# Side-chain replacements in a nanobody against a Myb/SANT-like domain

The starting design is a 121-residue nanobody that lies across the helices of its target, a Myb/SANT-like DNA-binding domain-containing protein from *Phytophthora fragariae*. All structures and binding changes described here are computed, and none has been checked by measurement.

Target sequence: MDQVMVHDLMSLHYEAHAARFSKAKNNAALKEAWLLLSTELSTNQGMSISSEQCKNKLKWLKRKWAEYNADIRATGGG

Starting nanobody: QVQLVETGGGSVQAGDSLTLSCAASERISSFDILGWYRQVPGKEREPVAALLTALGLTNYADSVEGRFTISRDNAKNTMYLRMSSLKPEDTAVYYCAAGQQDLSGETYAYWGQGTQVTVSS

Here is the predicted structure of the unmutated complex.
């Protein structure tokens, strides 16, 4: 997934579809939100990108970002 | 296959500035995250700074925020760590890192060899 595609994924999740994700109250609603996002991303990019690929990519990015945002004060204060 | 090579380390005095460079053997624009870590002997490697390539967002450890700046030059396939107002506690081996996840979900992490920064009071 190149930078243009990742930028679009994040823009869709945090901007265009933000309300849909914030209003999702159960797993079924959340699954539908990812399907709608992946459909739009696939259209924008001209290739098939599954909802699982979108979800896994964003989850991985969030986890990696948190490594650099981790509070290291608990290990010795720095 | 991806190789990262740090340069620019050295010995300086407290209050000085120093810029580290990390040259990549492939396009740095193809990675999801670029970053710097540091390690003091006998301690675990700790994160210092990160750059999210798709959005250009940066993040820093609390201990270096306001003093350190991560940046990149895509044309030169190089990332940088500009360190200012250096303190003796910044003394460490500094490592650059790059990471990505492909469409199959497979993740990759690459590390430089490390460069020593020593800050004397």
């Amino acid at each position: 997934m190149d930078q243009v595609m990742v930028h679009d994924l994040m823009s869709l999740h945090y901007e265009a579809h933000a309300a849909r994700f914030s209003k999702a109250k159960n797993n079924a609603a959340l699954k539908e939100a990812w399907l709608l996002l992946s459909t739009e991303l696939s259209t924008n990019q001209g290739m098939s990108i599954s909802s699982e690929q979108c979800k896994n990519k964003l989850k991985w990015l969030k986890r990696k970002w948190a490594e650099y945002n981790a509070d290291i004060r608990a290990t010795g204060g720095g | 296959q991806v190789q990262l090579v740090e340069t620019g380390g050295g010995s300086v005095q407290a209050g000085d500035s120093l810029t580290l460079s990390c040259a990549a053997s492939e396009r740095i624009s193809s990675f999801d995250i670029l970053g710097w870590y540091r390690q003091v002997p006998g301690k675990e490697r700790e994160p210092v700074a990160a750059l999210l390539t798709a959005l250009g967002l940066t993040n820093y450890a609390d201990s270096v925020e306001g003093r350190f700046t991560i940046s990149r030059d895509n044309a030169k396939n190089t990332m940088y760590l500009r360190m200012s107002s250096l303190k003796p506690e910044d003394t460490a081996v500094y490592y650059c890192a790059a990471g990505q996840q492909d469409l199959s979900g497979e993740t990759y992490a690459y590390w430089g060899q490390g460069t020593q920064v020593t800050v004397s009071s």

Numbering is sequential along each chain and follows no antibody scheme. The nanobody's CDR1 meets target Lys57, Trp60, Leu61, Lys64 and Trp65. CDR2 runs from target Gln3, His7 and Met10 across to Trp65, Tyr68 and Asn69, with the framework also covering Tyr68 and Ile72. CDR3 reaches target Met1, Gln53, Lys57 and Trp60.

Every replacement is made in the nanobody and compared with the baseline, meaning the best design so far.

## Thr107Ile

Predicted binding by the Thr107Ile variant trails that of the baseline. This CDR3 residue rests against target Trp60 as either threonine or isoleucine, and framework Glu46 gains a contact with target Thr75. A more hydrophobic side chain might seem to suit a tryptophan, and the contacts do not explain why it fares worse.

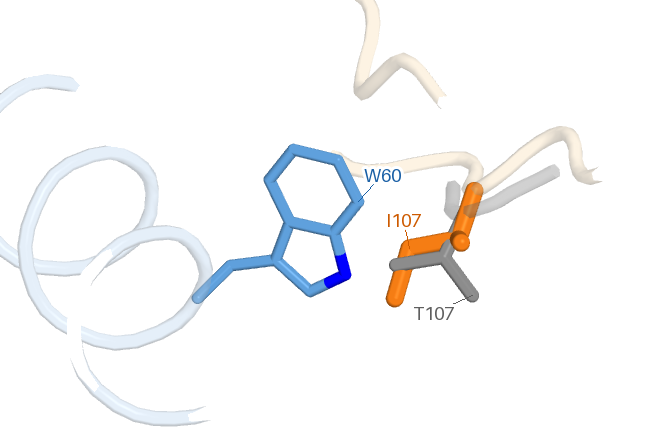
Thr107Ile beside target Trp60, with the old side chain in gray, the new one in orange and target residues in blue. Throughout, dashed lines are the polar contacts of just the one model drawn; the discussion ignores those that don't recur across predictions.

## Gln101Asp

With Gln101Asp, the complex is predicted to weaken greatly. In CDR3, Gln101 lies against target Lys57 and Trp60 and hydrogen-bonds to the lysine through its backbone. The aspartate variant cannot be placed reliably on the target. A nearby lysine is evidently no guarantee that an acid will help, perhaps because a short, charged side chain covers the tryptophan poorly.

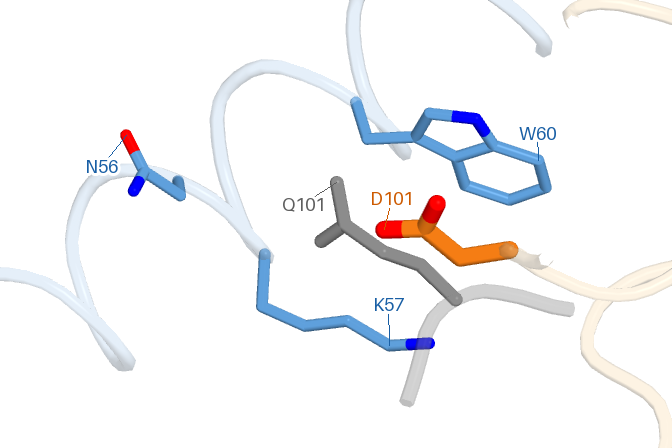
Gln101Asp with target Asn56, Lys57 and Trp60.

## Gln101Asn

The binder bearing Gln101Asn is expected to hold the target less well than the baseline. Asparagine keeps the backbone hydrogen bond and the contacts with target Lys57 and Trp60. Both shorter side chains do worse, which suggests that glutamine's reach matters and that aspartate's charge adds a further penalty.

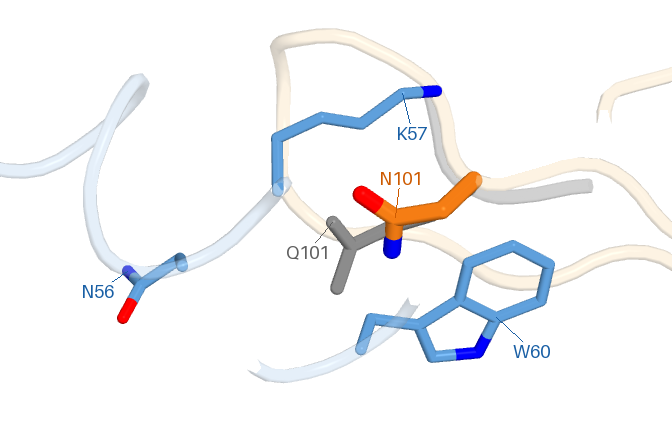
Gln101Asn with target Asn56, Lys57 and Trp60.

## Thr53Arg

Next comes Thr53Arg, which gives a far looser binder in the prediction. Thr53, in CDR2, touches target Gln3 and hydrogen-bonds to it. With arginine, no dependable binding arrangement emerges. The long, charged side chain may be too much to accommodate against the start of the target's first helix.

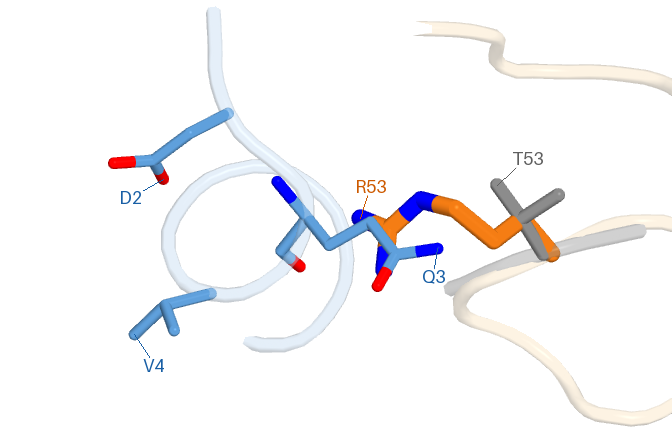
Thr53Arg, laid onto the earlier design's pose, with target Asp2, Gln3 and Val4.

## Ala54Gln

Against the baseline, Ala54Gln is computed to bind far worse. The methyl group of this CDR2 alanine sits against target Val6 and His7, whereas the glutamine variant has no trustworthy placement. I infer that the loop lies too close to the helix here for a longer, polar side chain.

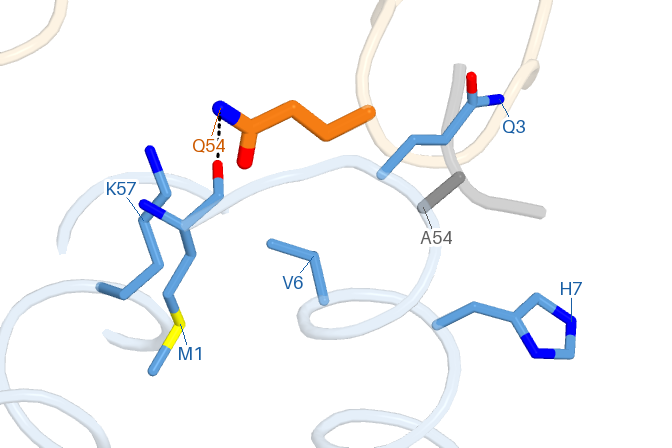
Ala54Gln with target Met1, Gln3, Val6, His7 and Lys57.

## Leu52Ile

Modelled binding by the Leu52Ile variant falls short of the baseline. Leu52, in CDR2, spans target Met10 and Trp65, but isoleucine keeps only Trp65. Nanobody Ala50 also loses Trp65 and Gln101 stops lying against target Lys57, although Leu103 gains target Gln53. The two side chains are equal in size, so branching closer to the backbone probably spoils the fit.

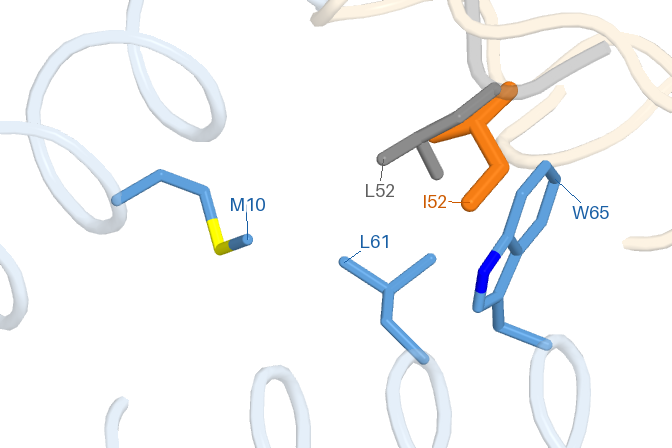
Leu52Ile with target Met10, Leu61 and Trp65.

## Leu103Asn

Owing to Leu103Asn, the modelled complex weakens. Leu103, in CDR3, leans on target Met1 and makes a backbone hydrogen bond to target Gln53. Asparagine trades both for a hydrogen bond to the Met1 backbone, apparently a poor return for the lost hydrophobic contact.

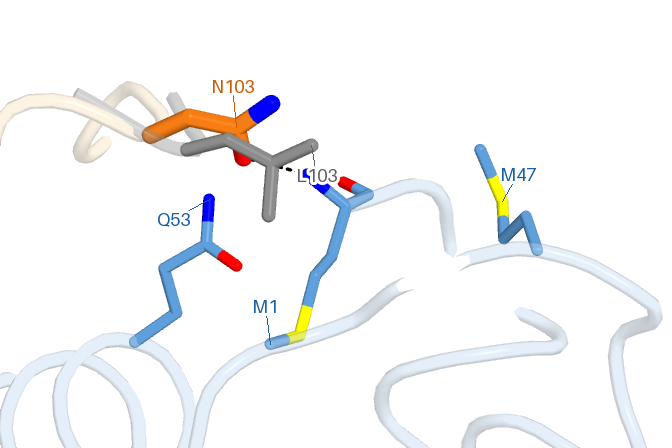
Leu103Asn with target Met1, Met47 and Gln53.

## Ala50Ile

The binder bearing Ala50Ile is predicted to grip the target better than the baseline. This CDR2 alanine touches target Trp65 and Tyr68, and isoleucine keeps both while extending to Asn69 and Ile72. It seems to fill spare room along a largely hydrophobic helix face.

The surroundings adjust as well. Target Tyr68 exchanges nanobody Tyr37 and Pro47 for Ile33, while target Gln3 gains a contact from Ser29 and a hydrogen bond from framework Asn74. Leu52 lets go of target Met10, so that contact appears dispensable. Ala50Ile enters the baseline.

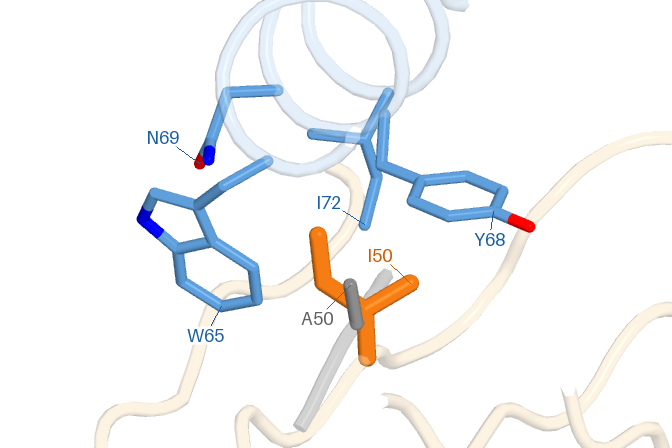
Ala50Ile with target Trp65, Tyr68, Asn69 and Ile72.

## Leu103Asp

Leu103Asp yields a looser predicted binder than the new baseline. Leucine, now against both target Met1 and Gln53, gives way to an aspartate that only hydrogen-bonds to the Met1 backbone. Nanobody Asp32 gains contact with target Lys57, but Asn74 loses its bond to target Gln3. As with asparagine, the likely cost is leucine's nonpolar surface and the backbone bond to Gln53.

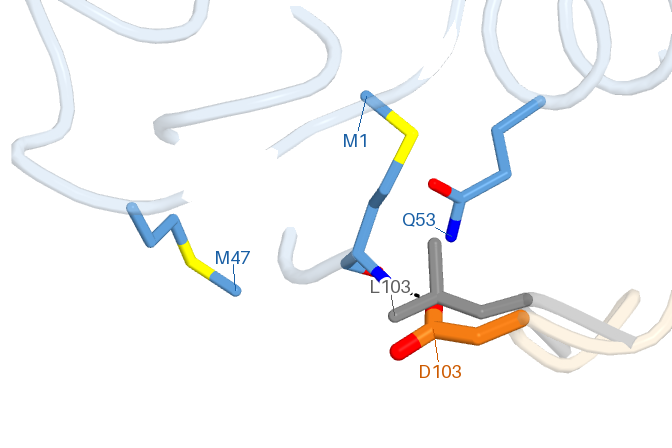
Leu103Asp with target Met1, Met47 and Gln53.

## Asp32Asn

Relative to the baseline, Asp32Asn comes out far worse in predicted binding. Asp32, in CDR1, forms a salt bridge with target Lys57 while resting on Trp60 and Leu61. Asparagine has nearly the same shape but no charge, and the variant settles into no convincing pose. That points to the salt bridge as an anchor.

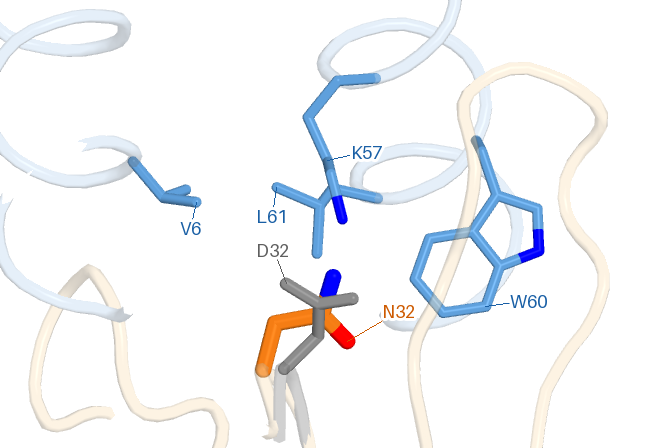
Asp32Asn, laid onto the earlier design's pose, with target Val6, Lys57, Trp60 and Leu61.

## Thr53Ser

Computed binding by the Thr53Ser variant surpasses that of the baseline. By now Thr53 only grazes target Gln3, and serine does the same. The gains lie elsewhere, as nanobody Ile33 and Leu52 both reach target Leu61. Removing a methyl group may let the loops settle closer, which would also fit the poor result with bulky arginine. Thr53Ser is carried forward.

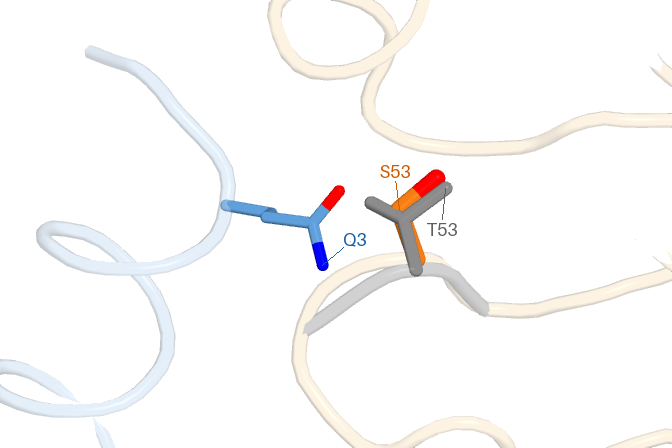
Thr53Ser with target Gln3.

## Leu52Phe

With Leu52Phe, the complex is expected to weaken. Leucine now sits on target Leu61 and Trp65, and phenylalanine adds Lys64 and Tyr68. However, nanobody Ile33 loses Leu61 and Trp65, and Ile50 loses Trp65. The ring appears to win its contacts by crowding out its neighbors. Taken with the isoleucine result, this suggests a site that suits leucine's particular shape.

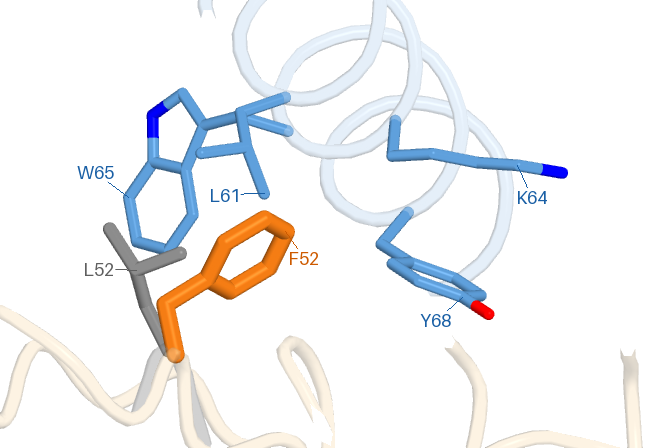
Leu52Phe with target Leu61, Lys64, Trp65 and Tyr68.

## Ser30Lys

The binder bearing Ser30Lys should, by prediction, hold the target about as well as the baseline. This CDR1 serine just brushes target Met1 and Asp2, and lysine brushes only Met1. No salt bridge forms with Asp2, so the added charge seems to go unused. Serine stays.

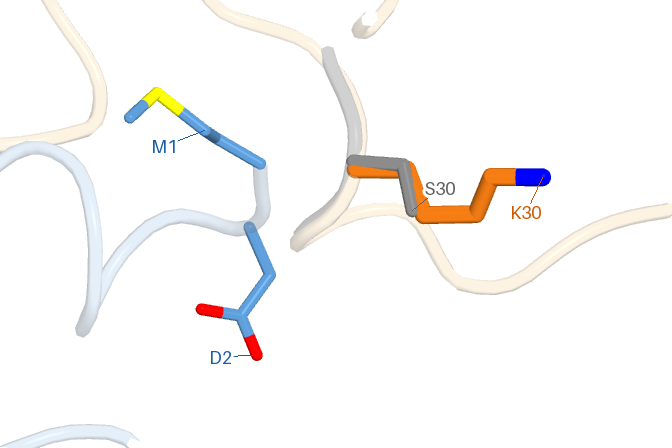
Ser30Lys with target Met1 and Asp2.

## Gly99Asp

The next design, Gly99Asp, is a tighter predicted binder than the baseline. Gly99, in CDR3, scarcely reaches target Trp60. Aspartate lies against target Trp60 and Tyr68, forms a salt bridge with Lys64 and hydrogen-bonds to Tyr68. Unlike the acids at 101 and 103, it displaces no useful side chain, and it finds both a countercharge and a donor, which plausibly explains the gain.

Elsewhere, nanobody Arg27 forms a salt bridge with target Asp2, while Gln101 loses a hydrogen bond to the backbone of target Lys57. Gly99Asp joins the baseline.

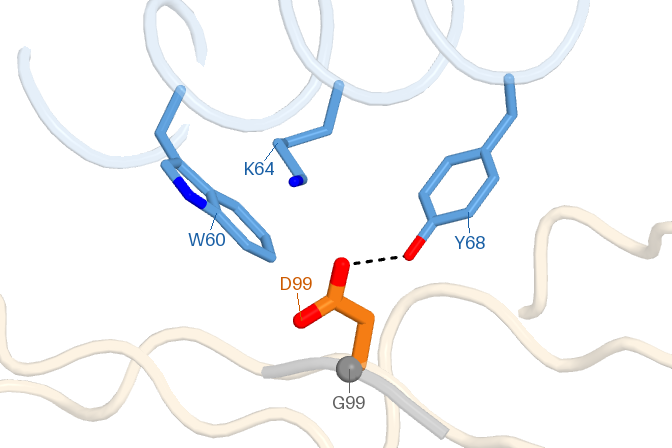
Gly99Asp with target Trp60, Lys64 and Tyr68.

## Leu51Ile

Set against the baseline, Leu51Ile is roughly equivalent in computed binding. Either side chain at this CDR2 position makes only glancing contact with target Trp65, though framework Tyr37 regains target Tyr68. The swap that hurts at 52 seems harmless where the residue is so little involved. Leucine stays.

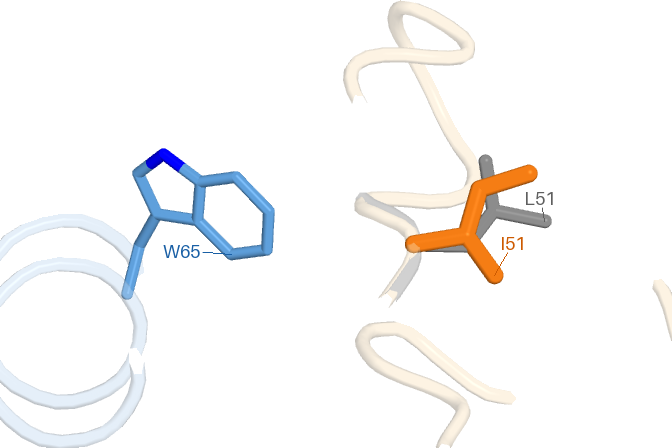
Leu51Ile with target Trp65.

## Ser29Gly

Predicted binding by the Ser29Gly variant resembles that of the baseline. Ser29, in CDR1, touches target Gln3 and shares a backbone-to-backbone hydrogen bond with it. Glycine gives up the side-chain contact but keeps the bond, suggesting that the main chain does the work here. The replacement is not adopted.

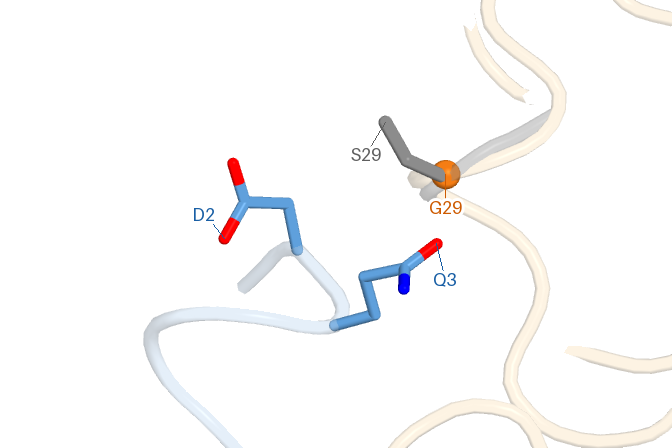
Ser29Gly with target Asp2 and Gln3.

## The resulting design

The best design is Ala50Ile/Thr53Ser/Gly99Asp. It is predicted to bind far better than the starting nanobody, and its interface is modelled with confidence.

Final nanobody: QVQLVETGGGSVQAGDSLTLSCAASERISSFDILGWYRQVPGKEREPVAILLSALGLTNYADSVEGRFTISRDNAKNTMYLRMSSLKPEDTAVYYCAADQQDLSGETYAYWGQGTQVTVSS

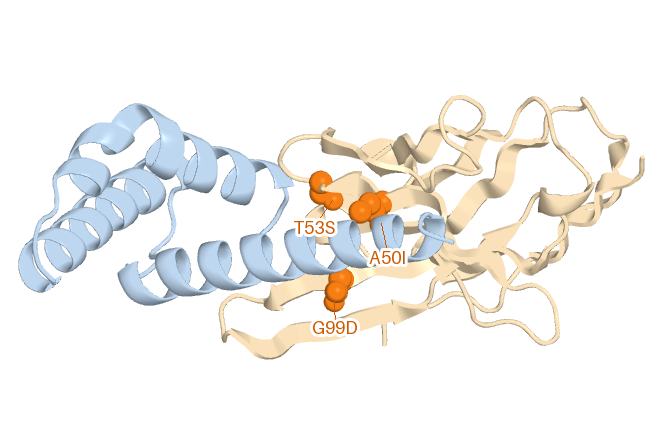
The whole final complex, with the target in pale blue, the nanobody in pale orange and the side chains that differ from the start as orange spheres.

## What this target wants from a binder

The predictions favor well-fitted aliphatic side chains over target Leu61, Trp65, Tyr68 and Ile72. In the nanobody, that means isoleucine at 50 and leucine at 52, supported by Ile33. They also favor acids placed to meet the target's lysines, with Asp32 facing Lys57 and Asp99 facing Lys64 and Tyr68.

Around that core, the preferred nanobody residues are small ones at 53 and 54 (serine and alanine) by the target's first helix, glutamine at 101 and threonine at 107 against target Trp60, and leucine at 103 against target Met1 and Gln53. Positions 29, 30 and 51 tolerate the replacements tried, with no clear benefit.

The changes predicted to hurt most are neutralizing Asp32, putting long side chains at 53 or 54, and placing aspartate at 101. The models also discourage asparagine at 101, short polar residues at 103, and isoleucine or phenylalanine at 52. Extra contacts appear to pay only when the new side chain fits in with the rest of the interface.